Fitting a nanobody to a Bacillus 5'-nucleotidase

How does a binder grip a surface where greasy side chains lie among charges of both signs? It has to cover the nonpolar groups while leaving the polar ones with water or a suitable partner. That is the problem posed by this helix-and-loop site on a 5'-nucleotidase from the Bacillus cereus group.

The target sequence, possibly a single domain of the enzyme: MHNWKVTGVDTHSSEHKAVVDLVNKGILEIPKTEDGKYTNIASINTKDAITKEEIVALSQKVNINPNQFNHVKTKGEFYKKLNKIIEKM

The starting nanobody: DVQLQASGGGSVQAGGSLRLSCVASQNVEDFYLMGWYRQVPGSQRERVALIMKNSIKYAGSVEGRFTISRDNAKNSIYLQMNNLKPEDSAVYYCRAIRRGQYWGQGTQVTVSS

Co-folded model of the target and the binder:
Amino acid sequence: MHNWKVTGVDTHSSEHKAVVDLVNKGILEIPKTEDGKYTNIASINTKDAITKEEIVALSQKVNINPNQFNHVKTKGEFYKKLNKIIEKM
Amino acid sequence: DVQLQASGGGSVQAGGSLRLSCVASQNVEDFYLMGWYRQVPGSQRERVALIMKNSIKYAGSVEGRFTISRDNAKNSIYLQMNNLKPEDSAVYYCRAIRRGQYWGQGTQVTVSS
């Protein structure tokens, strides 16, 4: 995939920055649009609910206890906190 | 399951250069984060440089003098240390994170004035 964007917040928000940072770090994978051959513009929506499965998967990638995220509800909240913890590593 | 082997330390006069190497037992591109940390006796380890897929960070005290790099073919990361100062004297450790965290053994860097 070549092009992607963050939705749900404006480009200057801390959640937008966190998503971009996590993708650049290689922690968060850009979602694929489906057509079987190649990707189109994909998006990450910060207002989407975060699943426990994604919290565990990403936390394990970077050796963080998933319980630190018991309070987050959206992808934006999760990615913001995750990125902040990684920055302190 | 992952082993990191740090090397390249030594003694050098102020203004000199050293290159640290850290060889991993697995492909370095599989780690989400690798980096160099340093520690003087009686202090906590401090971050020196981190390398991620498309992101590099340096401590302010080394920026412009140190360069972290990765060589996937040799399963290694490096720390090129130029214009060394006595304050850079420490034991240097490499670190890697992939589903767990791993540390190499330290390599001593001593910079004399």

Every structure here, and every gain, loss or tie, is a computational estimate rather than a measurement. Residues are numbered sequentially along each chain, not by an antibody scheme, and CDR1 to CDR3 are the nanobody's binding loops. Each trial mutates the best design so far, initially the starting nanobody, which cannot be placed reliably on the target.

1. If we mutate Arg98 to Tyr and Gly100 to Arg in CDR3, do we lose affinity? Yes, predicted affinity falls. The binder has no dependable placement before or after, so contacts cannot explain the loss. We keep the starting design.

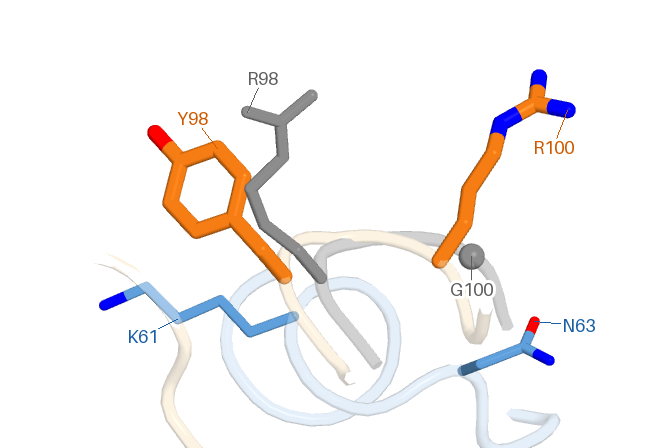
Arg98 to Tyr and Gly100 to Arg with target Lys61 and Asn63, showing old side chains in gray, new ones in orange and target residues in blue. In every panel, a dashed line is a polar contact in that particular model; the text follows the consensus of the predictions, so the two can differ.

2. What is the net effect of Ser55 to Asn in CDR2 with Ile97 to Leu in CDR3? Essentially none on predicted binding. A pose does emerge, with Asn55 against the target's Asn24 and Leu97 against its Val62, but it brings no clear advantage, and we keep neither mutation.

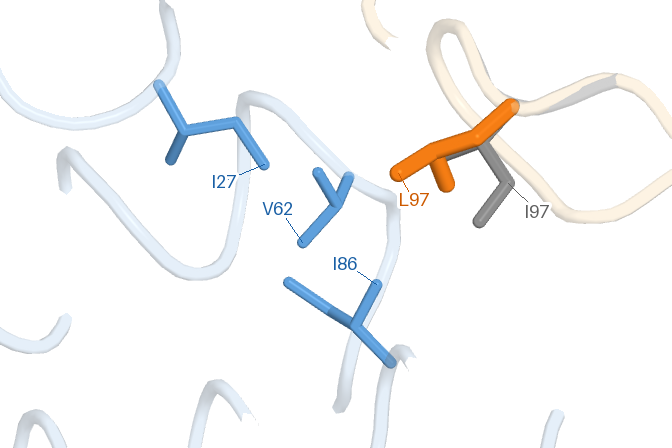
Ile97 to Leu with target Ile27, Val62 and Ile86, the old binder overlaid on the new pose.

3. Does Asn54 to Val in CDR2 disrupt association? Yes, predicted association weakens. Valine trades a polar amide for a branched hydrocarbon that may suit the loop less well, though neither version has a trustworthy pose to check. Asn54 stays.

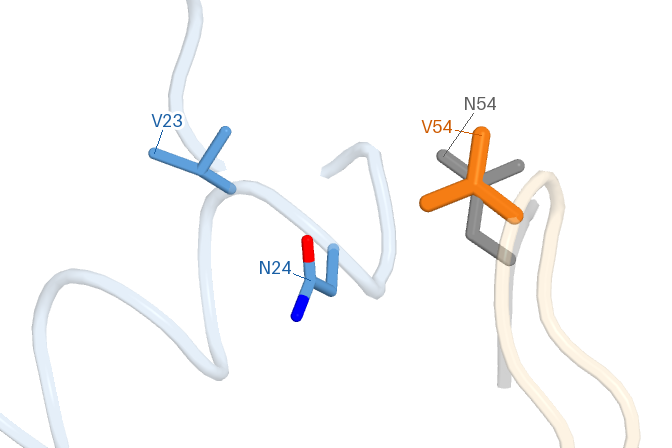
Asn54 to Val with target Val23 and Asn24.

4. Do we lose affinity by mutating Arg98 to Phe and Arg99 to Tyr in CDR3? No, we gain a great deal of predicted affinity, and the binder now settles into place. Tyr99 lies against the target's Gln60 and Lys61, forming a backbone-to-backbone hydrogen bond with Lys61, while Phe98 only grazes that lysine. Removing positive charges near a lysine plausibly helps, as may laying a ring along its hydrocarbon stem. This becomes the best design so far.

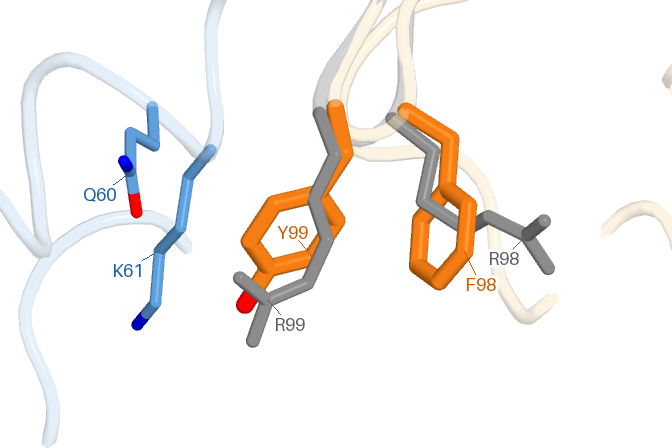
Arg98 to Phe and Arg99 to Tyr with target Gln60 and Lys61.

5. What do Phe98 to Glu and Gln101 to Asn, both in CDR3, do to binding? They bring a large predicted loss. The old residues only brushed the target's Lys61 and Asn63, respectively, yet the pose becomes uncertain. An acid near a lysine may look attractive, but this pair fails, and either mutation could be responsible.

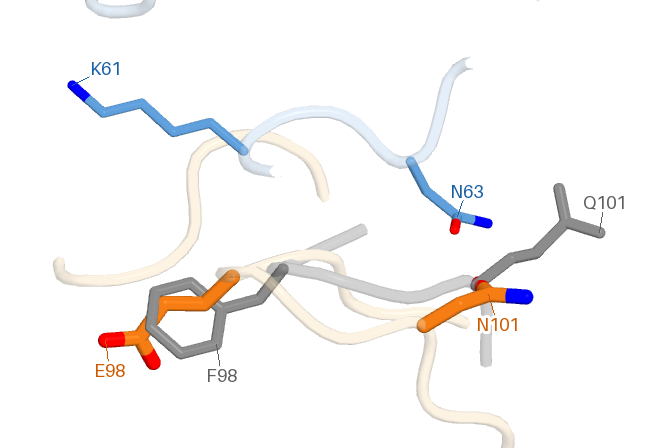
Phe98 to Glu and Gln101 to Asn with target Lys61 and Asn63.

6. Does Tyr32 to Leu in CDR1, together with Tyr99 to Arg, disrupt association? Yes, severely, in the prediction. Tyr32 rested on the target's Ile27 and Lys61, so both rings flanking that lysine go at once, and no reliable pose remains. We cannot separate their contributions here.

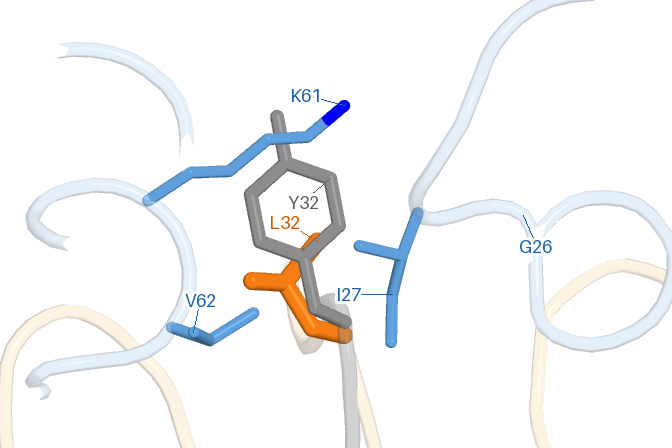
Tyr32 to Leu with target Gly26, Ile27, Lys61 and Val62.

7. If we change only Tyr99 to Gly, do we lose affinity? Yes, predicted affinity falls sharply and the placement becomes unreliable. Glycine could in principle still make the backbone hydrogen bond to the target's Lys61. We can infer that the ring matters, through its contact with target Gln60 and Lys61 or by steadying the loop.

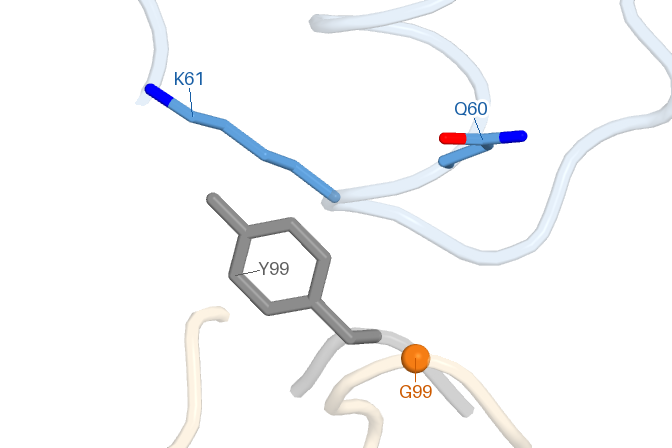
Tyr99 to Gly with target Gln60 and Lys61.

8. What is the net effect of Tyr32 to Asn with Arg95 to Lys in CDR3? A large loss in predicted binding, with no settled pose. Asparagine is small and polar, probably a poor cover for the target's Ile27. However, lysine also replaces an arginine that skimmed the target's Met89, so the cause remains open.

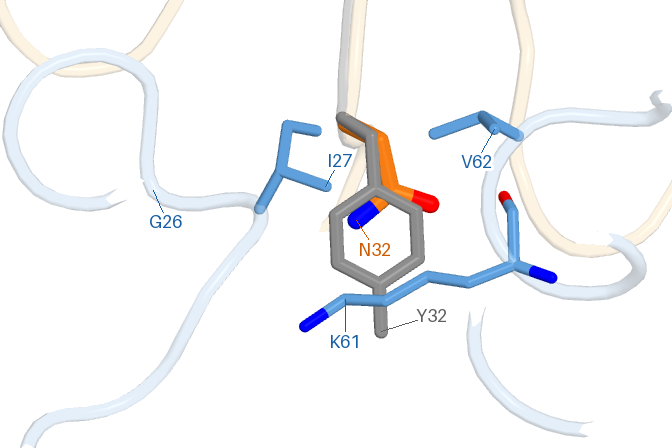
Tyr32 to Asn with target Gly26, Ile27, Lys61 and Val62.

9. Does Ser55 to Asn on its own disrupt association? No, predicted association is about the same. Serine lightly touched the target's Asn24 and Lys25, and asparagine sits more fully against Lys25. Either small polar residue seems acceptable, and we keep serine.

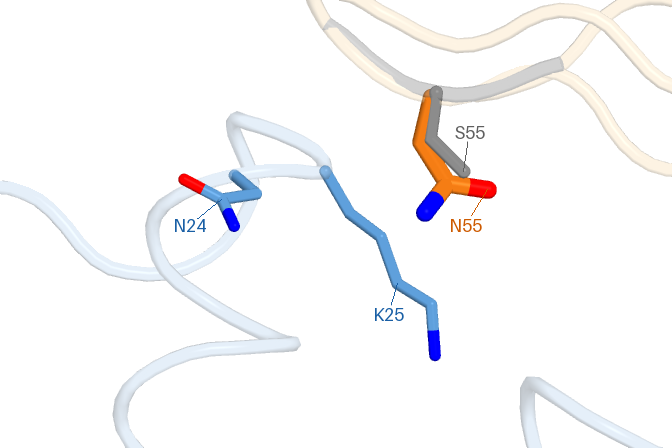
Ser55 to Asn with target Asn24 and Lys25.

10. If we mutate Lys53 to Arg in CDR2 and Gly100 to Ser, do we lose affinity? No, predicted affinity rises. Arg53 meets the target's Gly26 as lysine did, and Ser100 keeps a faint contact with target Asn63 but not Gln60. Meanwhile, the binder's Met52 comes to rest on the target's Ile27 and Ile86. That added nonpolar burial may explain the gain, though neither mutation can claim it alone. We carry both forward.

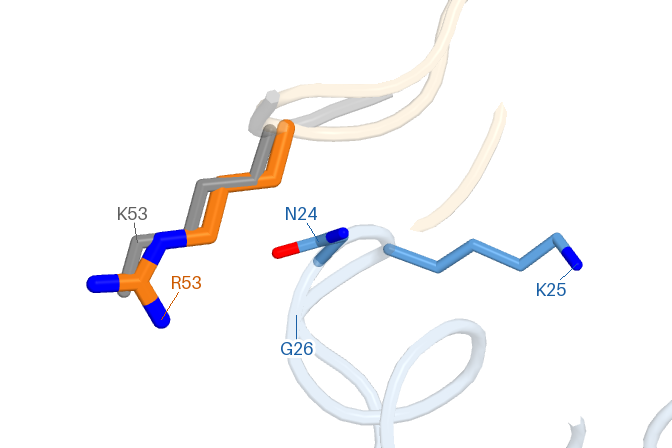
Lys53 to Arg with target Asn24, Lys25 and Gly26.

11. How does binding respond to Arg95 to Ala? With a large predicted loss, and the pose is no longer dependable. Arginine's glancing contact with the target's Met89 hardly explains this. Its long side chain may support the binder's own structure.

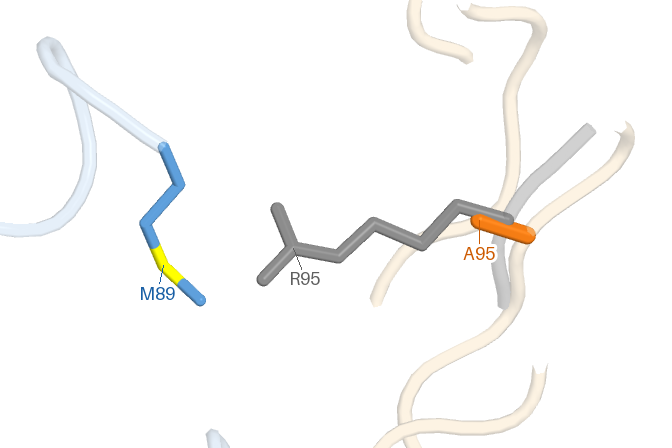
Arg95 to Ala with target Met89.

12. Do Ser100 to Thr and Gln101 to Tyr disrupt association? Yes, predicted association suffers badly. Thr100 still grazes the target's Asn63, and Tyr101 presses closer to it than glutamine did. But the binder's Met52 leaves target Ile27 and Ile86, and its Ser55 leaves target Lys25. Extra bulk in CDR3 may pull CDR2 out of position.

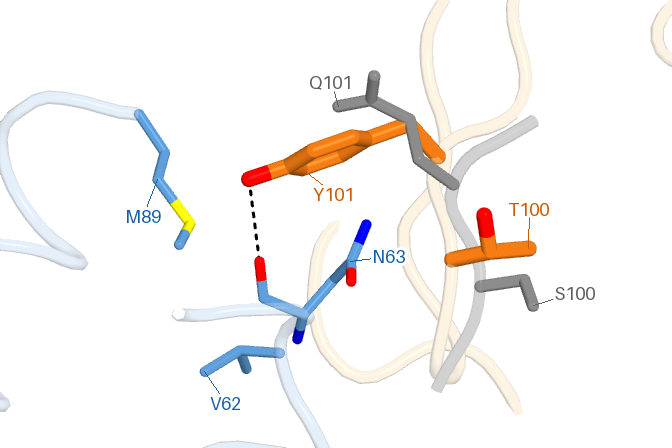
Ser100 to Thr and Gln101 to Tyr with target Val62, Asn63 and Met89.

13. Does Leu50 to Arg in CDR2 cost us affinity? No, we gain predicted affinity. Leucine scarcely reached the target's Met89, whereas arginine forms a salt bridge with its Glu87. This apparently outweighs both the like charge of target Lys25 nearby and the lost contact between the binder's Leu33 and target Met89. Arg50 joins the best design so far.

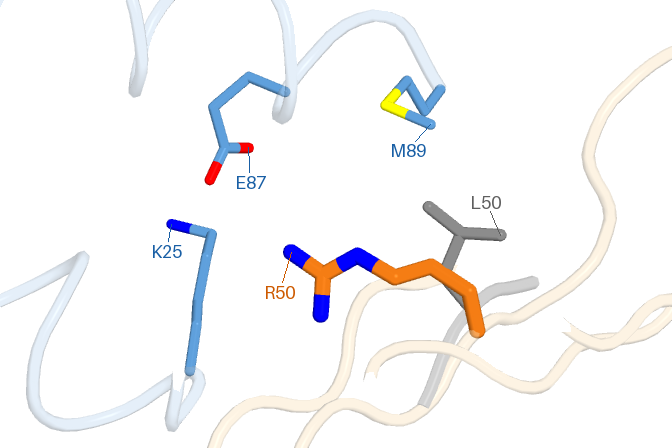
Leu50 to Arg with target Lys25, Glu87 and Met89.

14. What is the net effect of Met52 to Gln in CDR2? A large loss in predicted binding. Methionine spanned the target's Lys25, Ile27 and Ile86, while glutamine, similar in length but polar, keeps only Lys25. The binder's Arg53 also loses a salt bridge to target Glu29, Asn54 a backbone hydrogen bond to target Asn24, and Ser55 its contact with target Lys25. New contacts by the binder's Tyr32 and Leu33 do not compensate. Nonpolar contact with the isoleucines probably anchors CDR2.

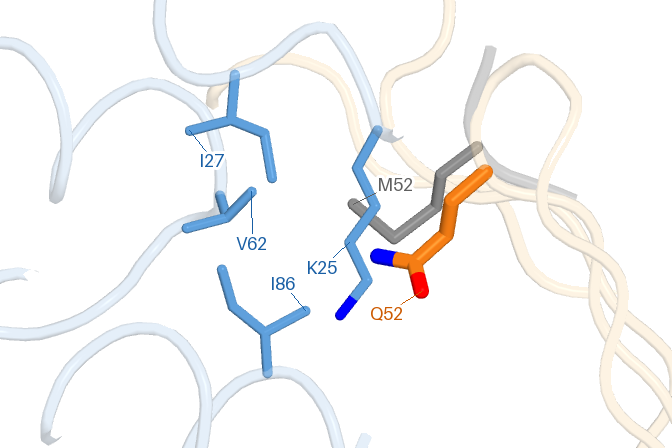
Met52 to Gln with target Lys25, Ile27, Val62 and Ile86.

15. Does Ile97 to Thr disrupt association? Yes, the predicted disruption is large. Both residues touch the target's Val62, and the binder's Leu33 even regains target Met89, so the contacts alone do not explain it. A smaller side chain bearing a hydroxyl probably makes a poorer partner for valine.

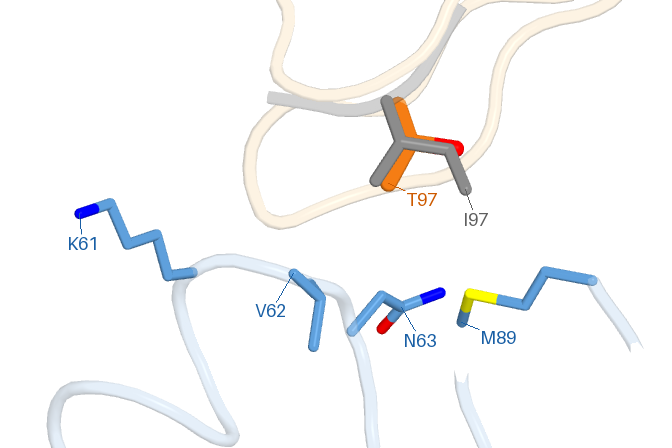
Ile97 to Thr with target Lys61, Val62, Asn63 and Met89.

16. If we mutate Phe98 to Lys, do we lose affinity? No, predicted affinity is essentially kept. Both side chains only skim the target's Lys61, so this position needs no ring and tolerates a positive charge. That points toward position 99 as the main source of the gain in trial 4. We keep Phe98.

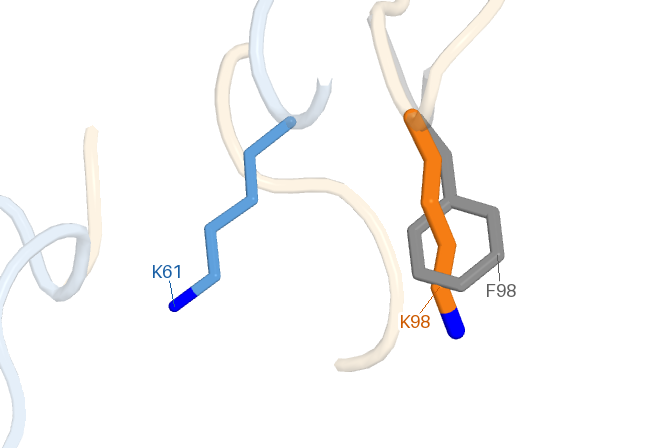
Phe98 to Lys with target Lys61.

17. What is the net effect of Met52 to Asp with Arg95 to Met? A net loss in predicted binding. Asp52 forms a salt bridge with the target's Lys25 but gives up its Ile27 and Ile86. The neighboring CDR2 contacts vanish as they did with glutamine, while the binder's Tyr32 and Leu33 gain others. Met95 has no lasting target contact, yet a pose survives, so arginine is not strictly required there. The lost nonpolar anchor is a likely cause, though either mutation may contribute.

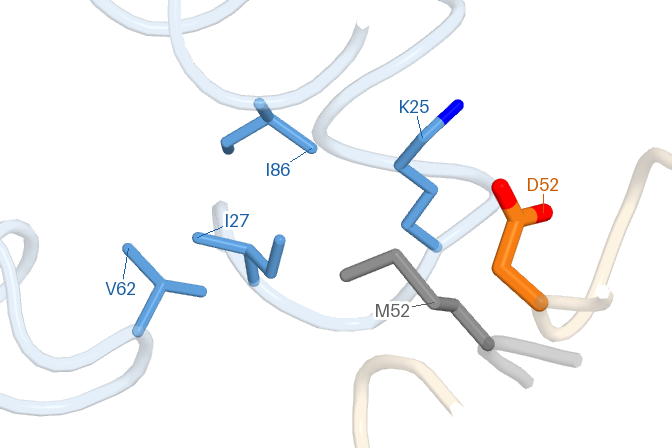
Met52 to Asp with target Lys25, Ile27, Val62 and Ile86.

The best design overall comes from trial 13 and carries Arg50, Arg53, Phe98, Tyr99 and Ser100. It has a confidently modelled interface and is predicted to bind far better than the start.

Its sequence: DVQLQASGGGSVQAGGSLRLSCVASQNVEDFYLMGWYRQVPGSQRERVARIMRNSIKYAGSVEGRFTISRDNAKNSIYLQMNNLKPEDSAVYYCRAIFYSQYWGQGTQVTVSS

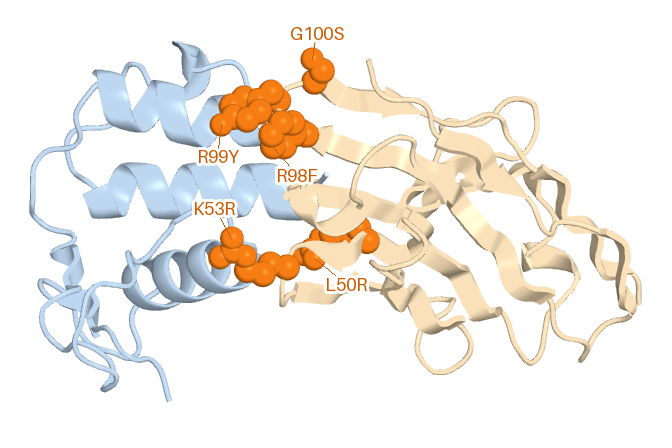
The whole final complex, with the target in pale blue, the binder in pale orange and side chains that differ from the start as orange spheres.

So what does this target want? The predictions favor nonpolar side chains over its greasy patch, with the binder's Met52 on target Ile27 and Ile86 and its Ile97 on target Val62. They favor a ring at binder position 99 against target Gln60 and Lys61. Tyr32 looks worth keeping over target Ile27 and Lys61, although it was never changed alone.

Around that core, the predictions favor positive partners for the target's acids: Arg50 and Lys57 for Glu87, and Arg53 for Glu29. The binder's Asn54 bonds to the backbone of target Asn24. In the framework, untested Tyr37 rests on target Met89, and untested Arg47 bonds to the backbone of target Glu87 and Met89.

Binder positions 55 and 98 allow some freedom. The predictions argue against polar residues at 52 or 97, stripping the side chain from 95 or 99, and enlarging 100 and 101 together.